The target was the retrovirus-related Pol polyprotein from transposon TNT 1-94, from Trichinellida, possibly just one domain of it.

Target sequence: MDFKLQVDKLGSASNWSRWKRQIQLVLRHHAVLVVATGKKVAPMAPPAGSNAENFKKHEEALKAFEKEDTLAQLILVSSMNDANVELTATSKSSAEIWQKLTAVYEQSSGQRVDRLMEEFFKCAKAETEDMASFNKQSGCP

Starting minibinder: SKIDFDEEEEEFKKKIKDLSPEHQEQYLNMFRVLRSRLEASAKKGGYYSEEDFRKQLKALIELAKDQFKKEEAAKQ

Predicted complex (target, then binder):
Amino acid sequence: MDFKLQVDKLGSASNWSRWKRQIQLVLRHHAVLVVATGKKVAPMAPPAGSNAENFKKHEEALKAFEKEDTLAQLILVSSMNDANVELTATSKSSAEIWQKLTAVYEQSSGQRVDRLMEEFFKCAKAETEDMASFNKQSGCP
Amino acid sequence: SKIDFDEEEEEFKKKIKDLSPEHQEQYLNMFRVLRSRLEASAKKGGYYSEEDFRKQLKALIELAKDQFKKEEAAKQ
């Protein structure tokens, strides 16, 4: 886990697309992107009447999932400003945090940012001079 | 009734004491994120509960134990 990487905190719609790209790399590096995006969910409890072995297997799987989800939540929350921490304060999973941020930023501001990028590429041969995000963010593969 | 965060932080530091200094710093920072989340939630009427904090703290301790096992395996 590397909270020392300089991921600019999510502040507003203006830095959503960059923050999303960077945080997805961090989540993937820690193997918790599938948890944060909801592709991996908490294991279902065994049916009533299951034997002790099945309950033990479920408890182990649930503990493993909770470790992953806690790490994903910590990565997300540590990279947000206070307003976004408050916005997501009712969320109890990393997937809920991700869904709330996506709903706020992807529908209204991400579309505008994507549109501006489209206009930029149409009009100019844009240099890819975001140069390792100022060379301090080495996790930018 | 109320979590003593200074006492909880000192107890957490004891649990991560055997990790490398770099990992000790990383895990302590994660503890402080959990603390800040509960404090922010208390200002909004307790949406992130004491129970949630305890659950995530337990998970964080398990992550630290896993990290220690990785460090020991790397030493051979």

Every structure and binding outcome here was predicted by computation, and none was measured in an assay.

The first mutant was E22Y+R37E+Y47E, and per the model, binding dropped far below that of the starting design. Binder R37 had hydrogen-bonded to the backbone of target S91, binder Y47 had rested on target A89 and T90, and binder E22 had no regular partner. The mutant could not be placed reliably on the target, and no single substitution could be blamed. The starting design remained the current lead.

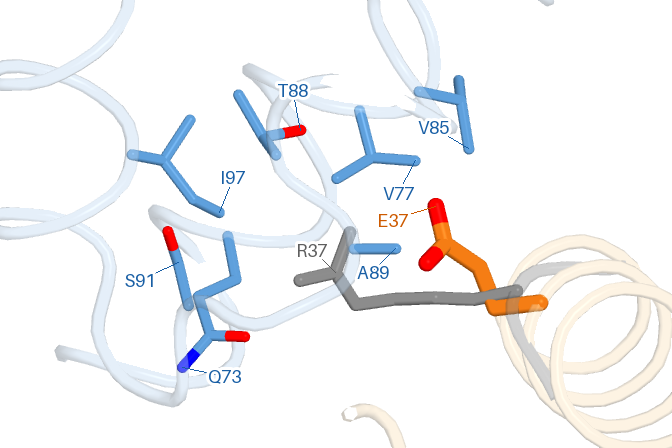
R37E overlaid on the earlier pose near target Q73, V77 and S91, with the old side chain gray, the new one orange and target residues blue. The close-ups each come from a single predicted structure, whose polar contacts are dashed; some don't hold up in repeat predictions, and the text doesn't count them.

When Q26E was introduced in the binder's second helix, the predicted complex was tighter. The glutamine had only grazed target M1 and D2. The glutamate sat near the like charge of D2, and binder A59 lost its contact with target K67, so the contacts did not explain the gain. This mutant became the current lead.

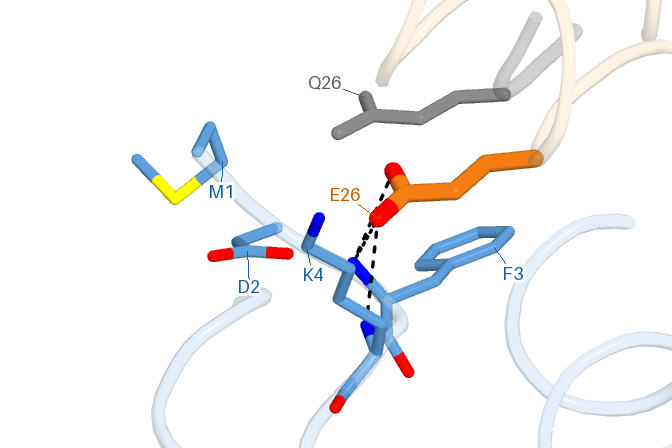
Q26E beside target M1, D2, F3 and K4.

Reversing that charge with E26K was predicted to lower affinity. The lysine lay against target F3 and removed the apparent repulsion with target D2, which might have been expected to help. Simple charge pairing accounted for neither result at this position, and E26 stayed.

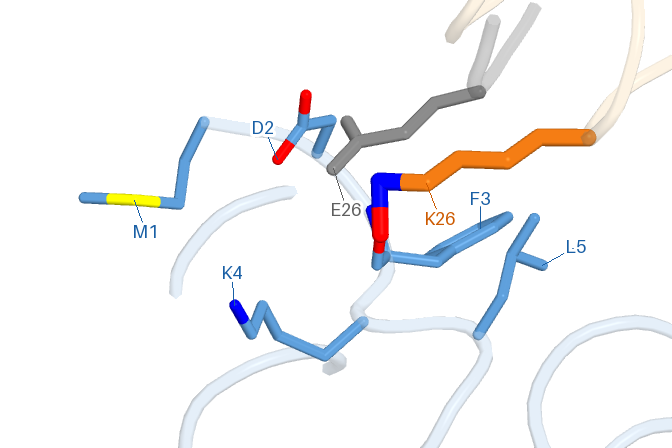
E26K with target residues M1 through L5.

A40R, farther along the same helix, came out as probably tighter than the current lead. The alanine had made no lasting contact, whereas the arginine formed salt bridges with target D82 and E86 and leaned on V85. A long, positive side chain plausibly suited this acidic patch, even though binder R37 lost its hydrogen bond to target S91. The substitution was carried forward.

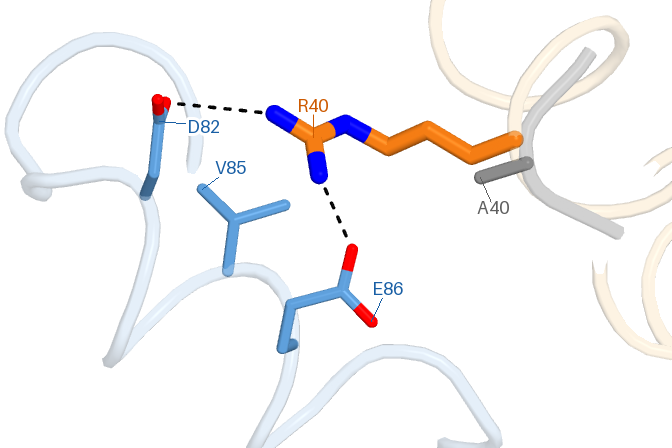
A40R with target D82, V85 and E86.

The binder with M30Y+K44Q+A59N was expected to hold the target more avidly than the current lead. At binder position 30, methionine had touched target M1 and L74, while tyrosine covered L71, L74 and I75, a hydrophobic surface suited to a broad ring. Binder Q44 replaced a salt bridge to target E86 with a hydrogen bond. Binder N59 kept the alanine's contact with target T70, hydrogen-bonded to it and reached K67, while binder K55 stopped packing against target E66. The credit could not be divided, and all three substitutions entered the lead.

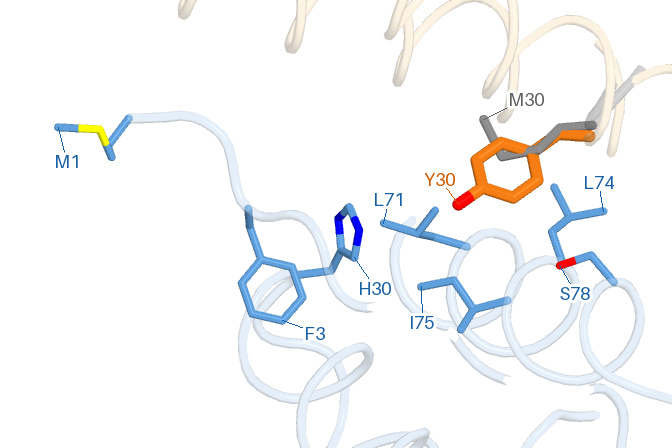
M30Y among target M1, L71, L74 and I75.

With V33E+L60Q+L63I, the modelled complex held together far less tightly than the current lead, and no dependable binding arrangement emerged. Binder V33 had nestled against target L74, V77 and S78, binder L63 against target K67 and L71, and binder L60 had just brushed target L74. Burying a charge at position 33 was one plausible cause, but the substitutions were not tested separately.

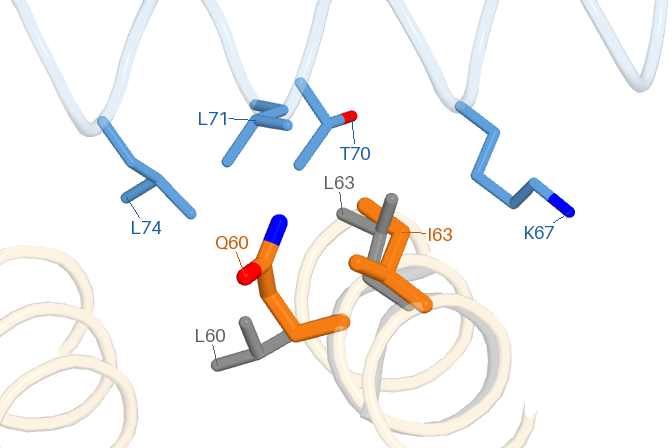
L63I and L60Q overlaid on the earlier pose, with target K67, T70, L71 and L74.

After N59Q+E62D+L63M, computed binding moved neither up nor down to any real extent. Each new binder residue did its predecessor's job: Q59 kept the packing and the hydrogen bond to target T70, D62 still skimmed target K67, and M63 lay on target K67 and L71. Elsewhere, binder Q56 switched its hydrogen bond from target Q73 to T70, binder Y30 reached target S78, and binder D52 lost its salt bridge to target K92. The lead was unchanged.

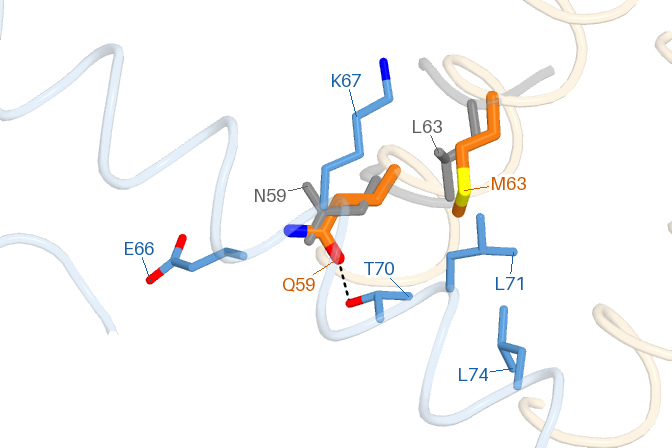
N59Q and L63M facing target K67, T70 and L71.

When L60W went into the binder's third helix, the predicted complex was much weaker. The leucine had made only glancing contact with target L74, yet with tryptophan the binder found no convincing placement. Perhaps the large ring did not fit between the helices, or it disturbed the binder's own core. Leucine was retained.

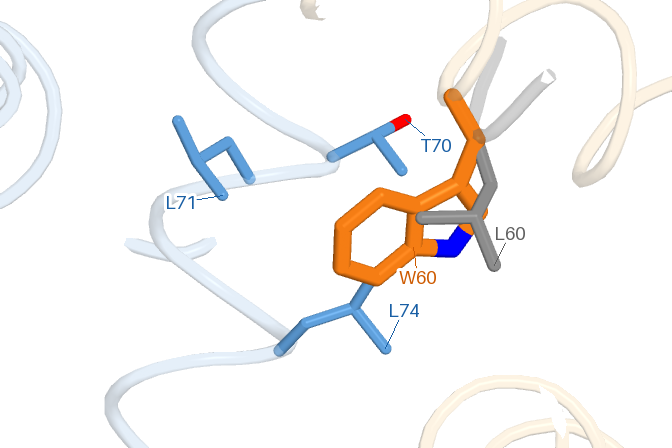
L60W overlaid on the earlier pose, near target T70, L71 and L74.

The mutant Y30A+R40A+Q44N was predicted to be strongly affinity-lowering. Binder position 30 gave up target L71, L74 and I75 and touched F3 instead. The shortened residues at 40 and 44 hardly reached target E86, losing the salt bridge and the hydrogen bond, and binder Y47 lost its backbone hydrogen bond to target K92. New contacts from binder Y27 to target M1 and from binder R37 to target V77 evidently did not compensate. The lead stood.

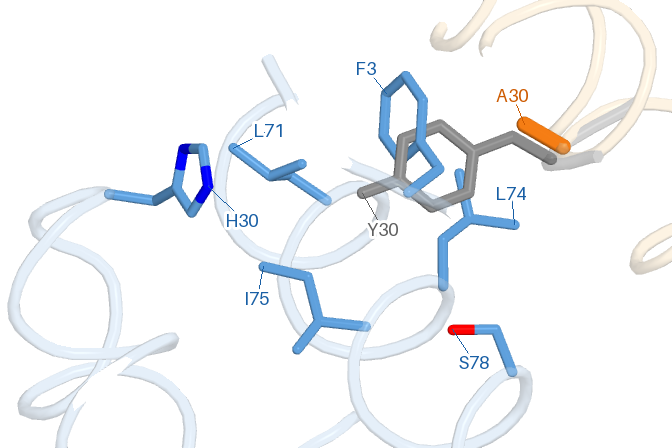
Y30A with target F3, L71, L74 and I75.

L34Y was flagged as probably far looser than the current lead. Tyrosine touched target L74 just as leucine had, but its neighbours fared differently. Binder Y30 lost target I75, and binder Q56 lost both target T70 and its hydrogen bond to Q73, although binder L63 picked up target T70. The extra bulk may have pushed the surrounding interface out of register, and L34 was kept.

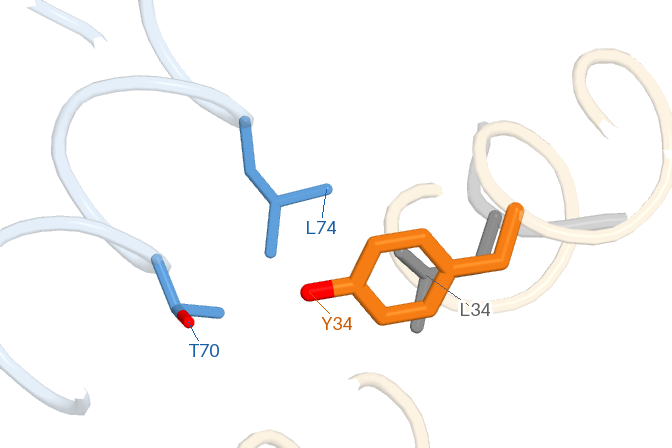
L34Y next to target T70 and L74.

The binder with R40K was expected to bind about as avidly as the current lead. Arginine had lain on target V85 and paired with E86, while lysine scarcely touched either. The earlier gain over alanine may therefore have owed more to a positive charge near the acidic patch than to one particular salt bridge. Arginine stayed in the lead.

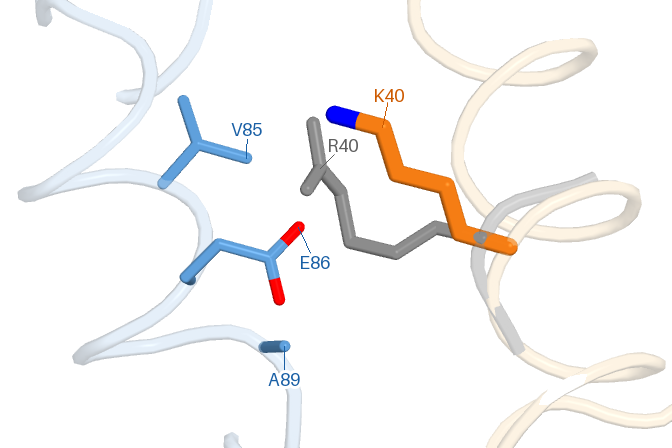
R40K near target V85, E86 and A89.

The E22V complex was modelled as roughly as tight as the current lead. By now binder E22 lay against target K4 and formed a salt bridge with it, but also sat near the negative target D2. Valine only brushed K4, so losing an attraction and a repulsion together may have cancelled out. It was not adopted.

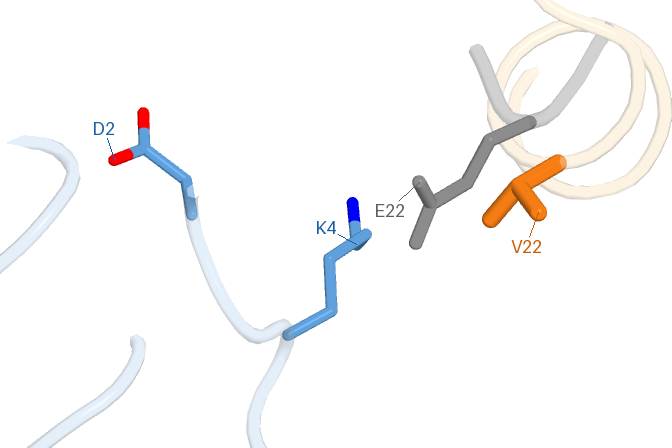
E22V beside target D2 and K4.

Per the model, binding after L63K fell steeply relative to the current lead. The leucine had fitted against target K67 and L71, and the mutant had no well-defined position on the target. A likely reading was that lysine sacrificed hydrophobic packing while bringing a positive charge up to target K67. The lead kept L63.

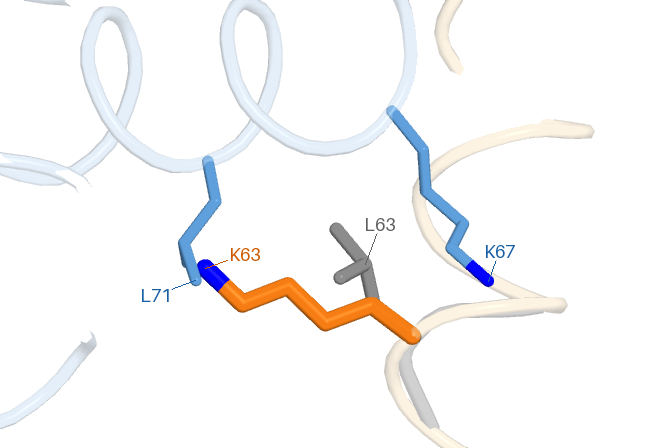
L63K overlaid on the earlier pose, with target K67 and L71.

When Y30Q+K55Y+Q56Y was introduced, the predicted complex was far weaker, and its geometry became uncertain. The substitutions removed the binder's ring over target L71, L74 and I75, the lysine that paired with target E66, and the glutamine that met target T70 and hydrogen-bonded to Q73. Any of these losses, or crowding by the new tyrosines, could have contributed. None of the three was kept.

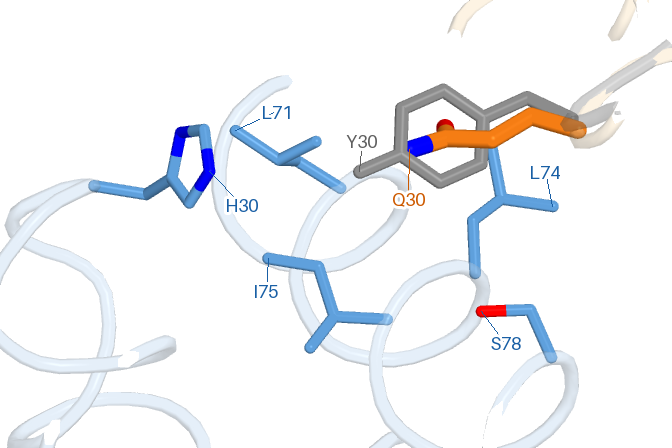
Y30Q overlaid on the earlier pose, among target L71, L74 and I75.

N59S was predicted to preserve affinity. Serine still touched target T70 but lacked the asparagine's hydrogen bond and its contact with target K67, while binder K55 regained its packing against target E66. That hydrogen bond thus seemed dispensable. The current lead retained N59.

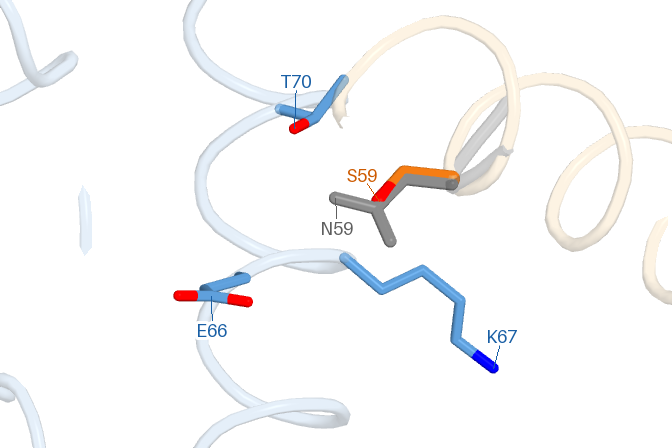
N59S facing target E66, K67 and T70.

E22F came out as probably indistinguishable from the current lead. Phenylalanine rested on target K4, with neither the glutamate's salt bridge nor its like charge near target D2. As with valine, the position appeared tolerant, and E22 stayed.

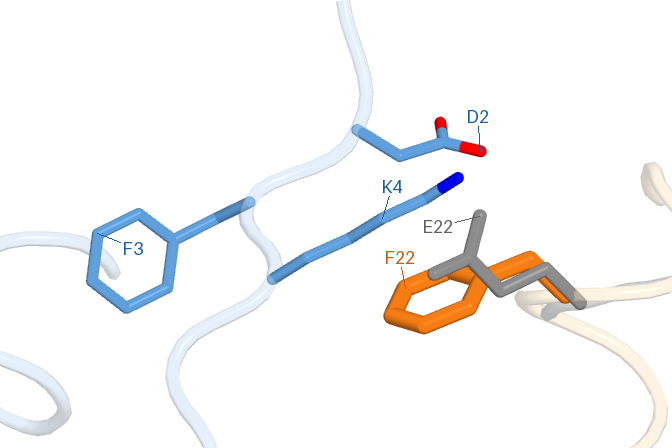
E22F with target D2, F3 and K4.

The best design overall was therefore Q26E+M30Y+A40R+K44Q+A59N. It was predicted to bind far better than the starting design, and its interface was modelled with confidence.

Final sequence: SKIDFDEEEEEFKKKIKDLSPEHQEEYLNYFRVLRSRLERSAKQGGYYSEEDFRKQLKNLIELAKDQFKKEEAAKQ

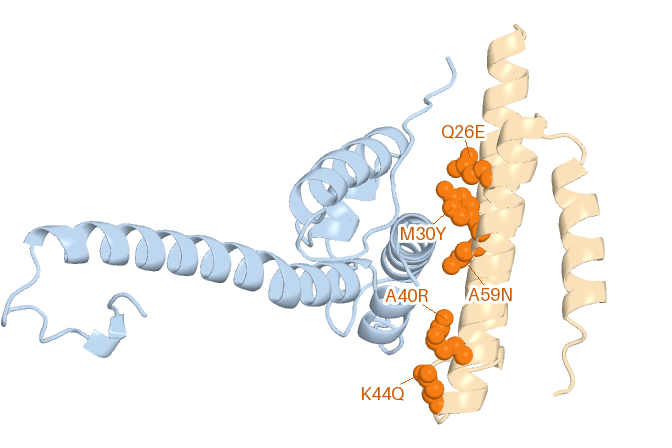
The whole final complex, with the target pale blue, the binder pale orange and the side chains that differ from the start as orange spheres.

So what did this target want from a binder? The predictions favored a hydrophobic centre over target L71, L74, I75 and V77, supplied by tyrosine at binder position 30 and the aliphatic V33, L34 and L63, with L60 just alongside. The tyrosine was only ever changed together with other residues, so its own share remained an inference.

Around that centre, they favored a positive side chain at binder position 40, either arginine or lysine, near target E86. They also preferred glutamate to glutamine or lysine at binder position 26, for reasons the contacts left open. The modelled polar rim joined binder R37 and Q56 to target Q73, binder Q44 to target E86, and binder D52, K55 and D66 to target K92, E66 and K67, respectively. Binder Y47 rested on target T90, while binder positions 22 and 59 accepted several side chains.

What the predictions most clearly disfavored was aromatic bulk at binder position 34 or 60, lysine at 63, and combined substitutions that stripped away several established contacts at once.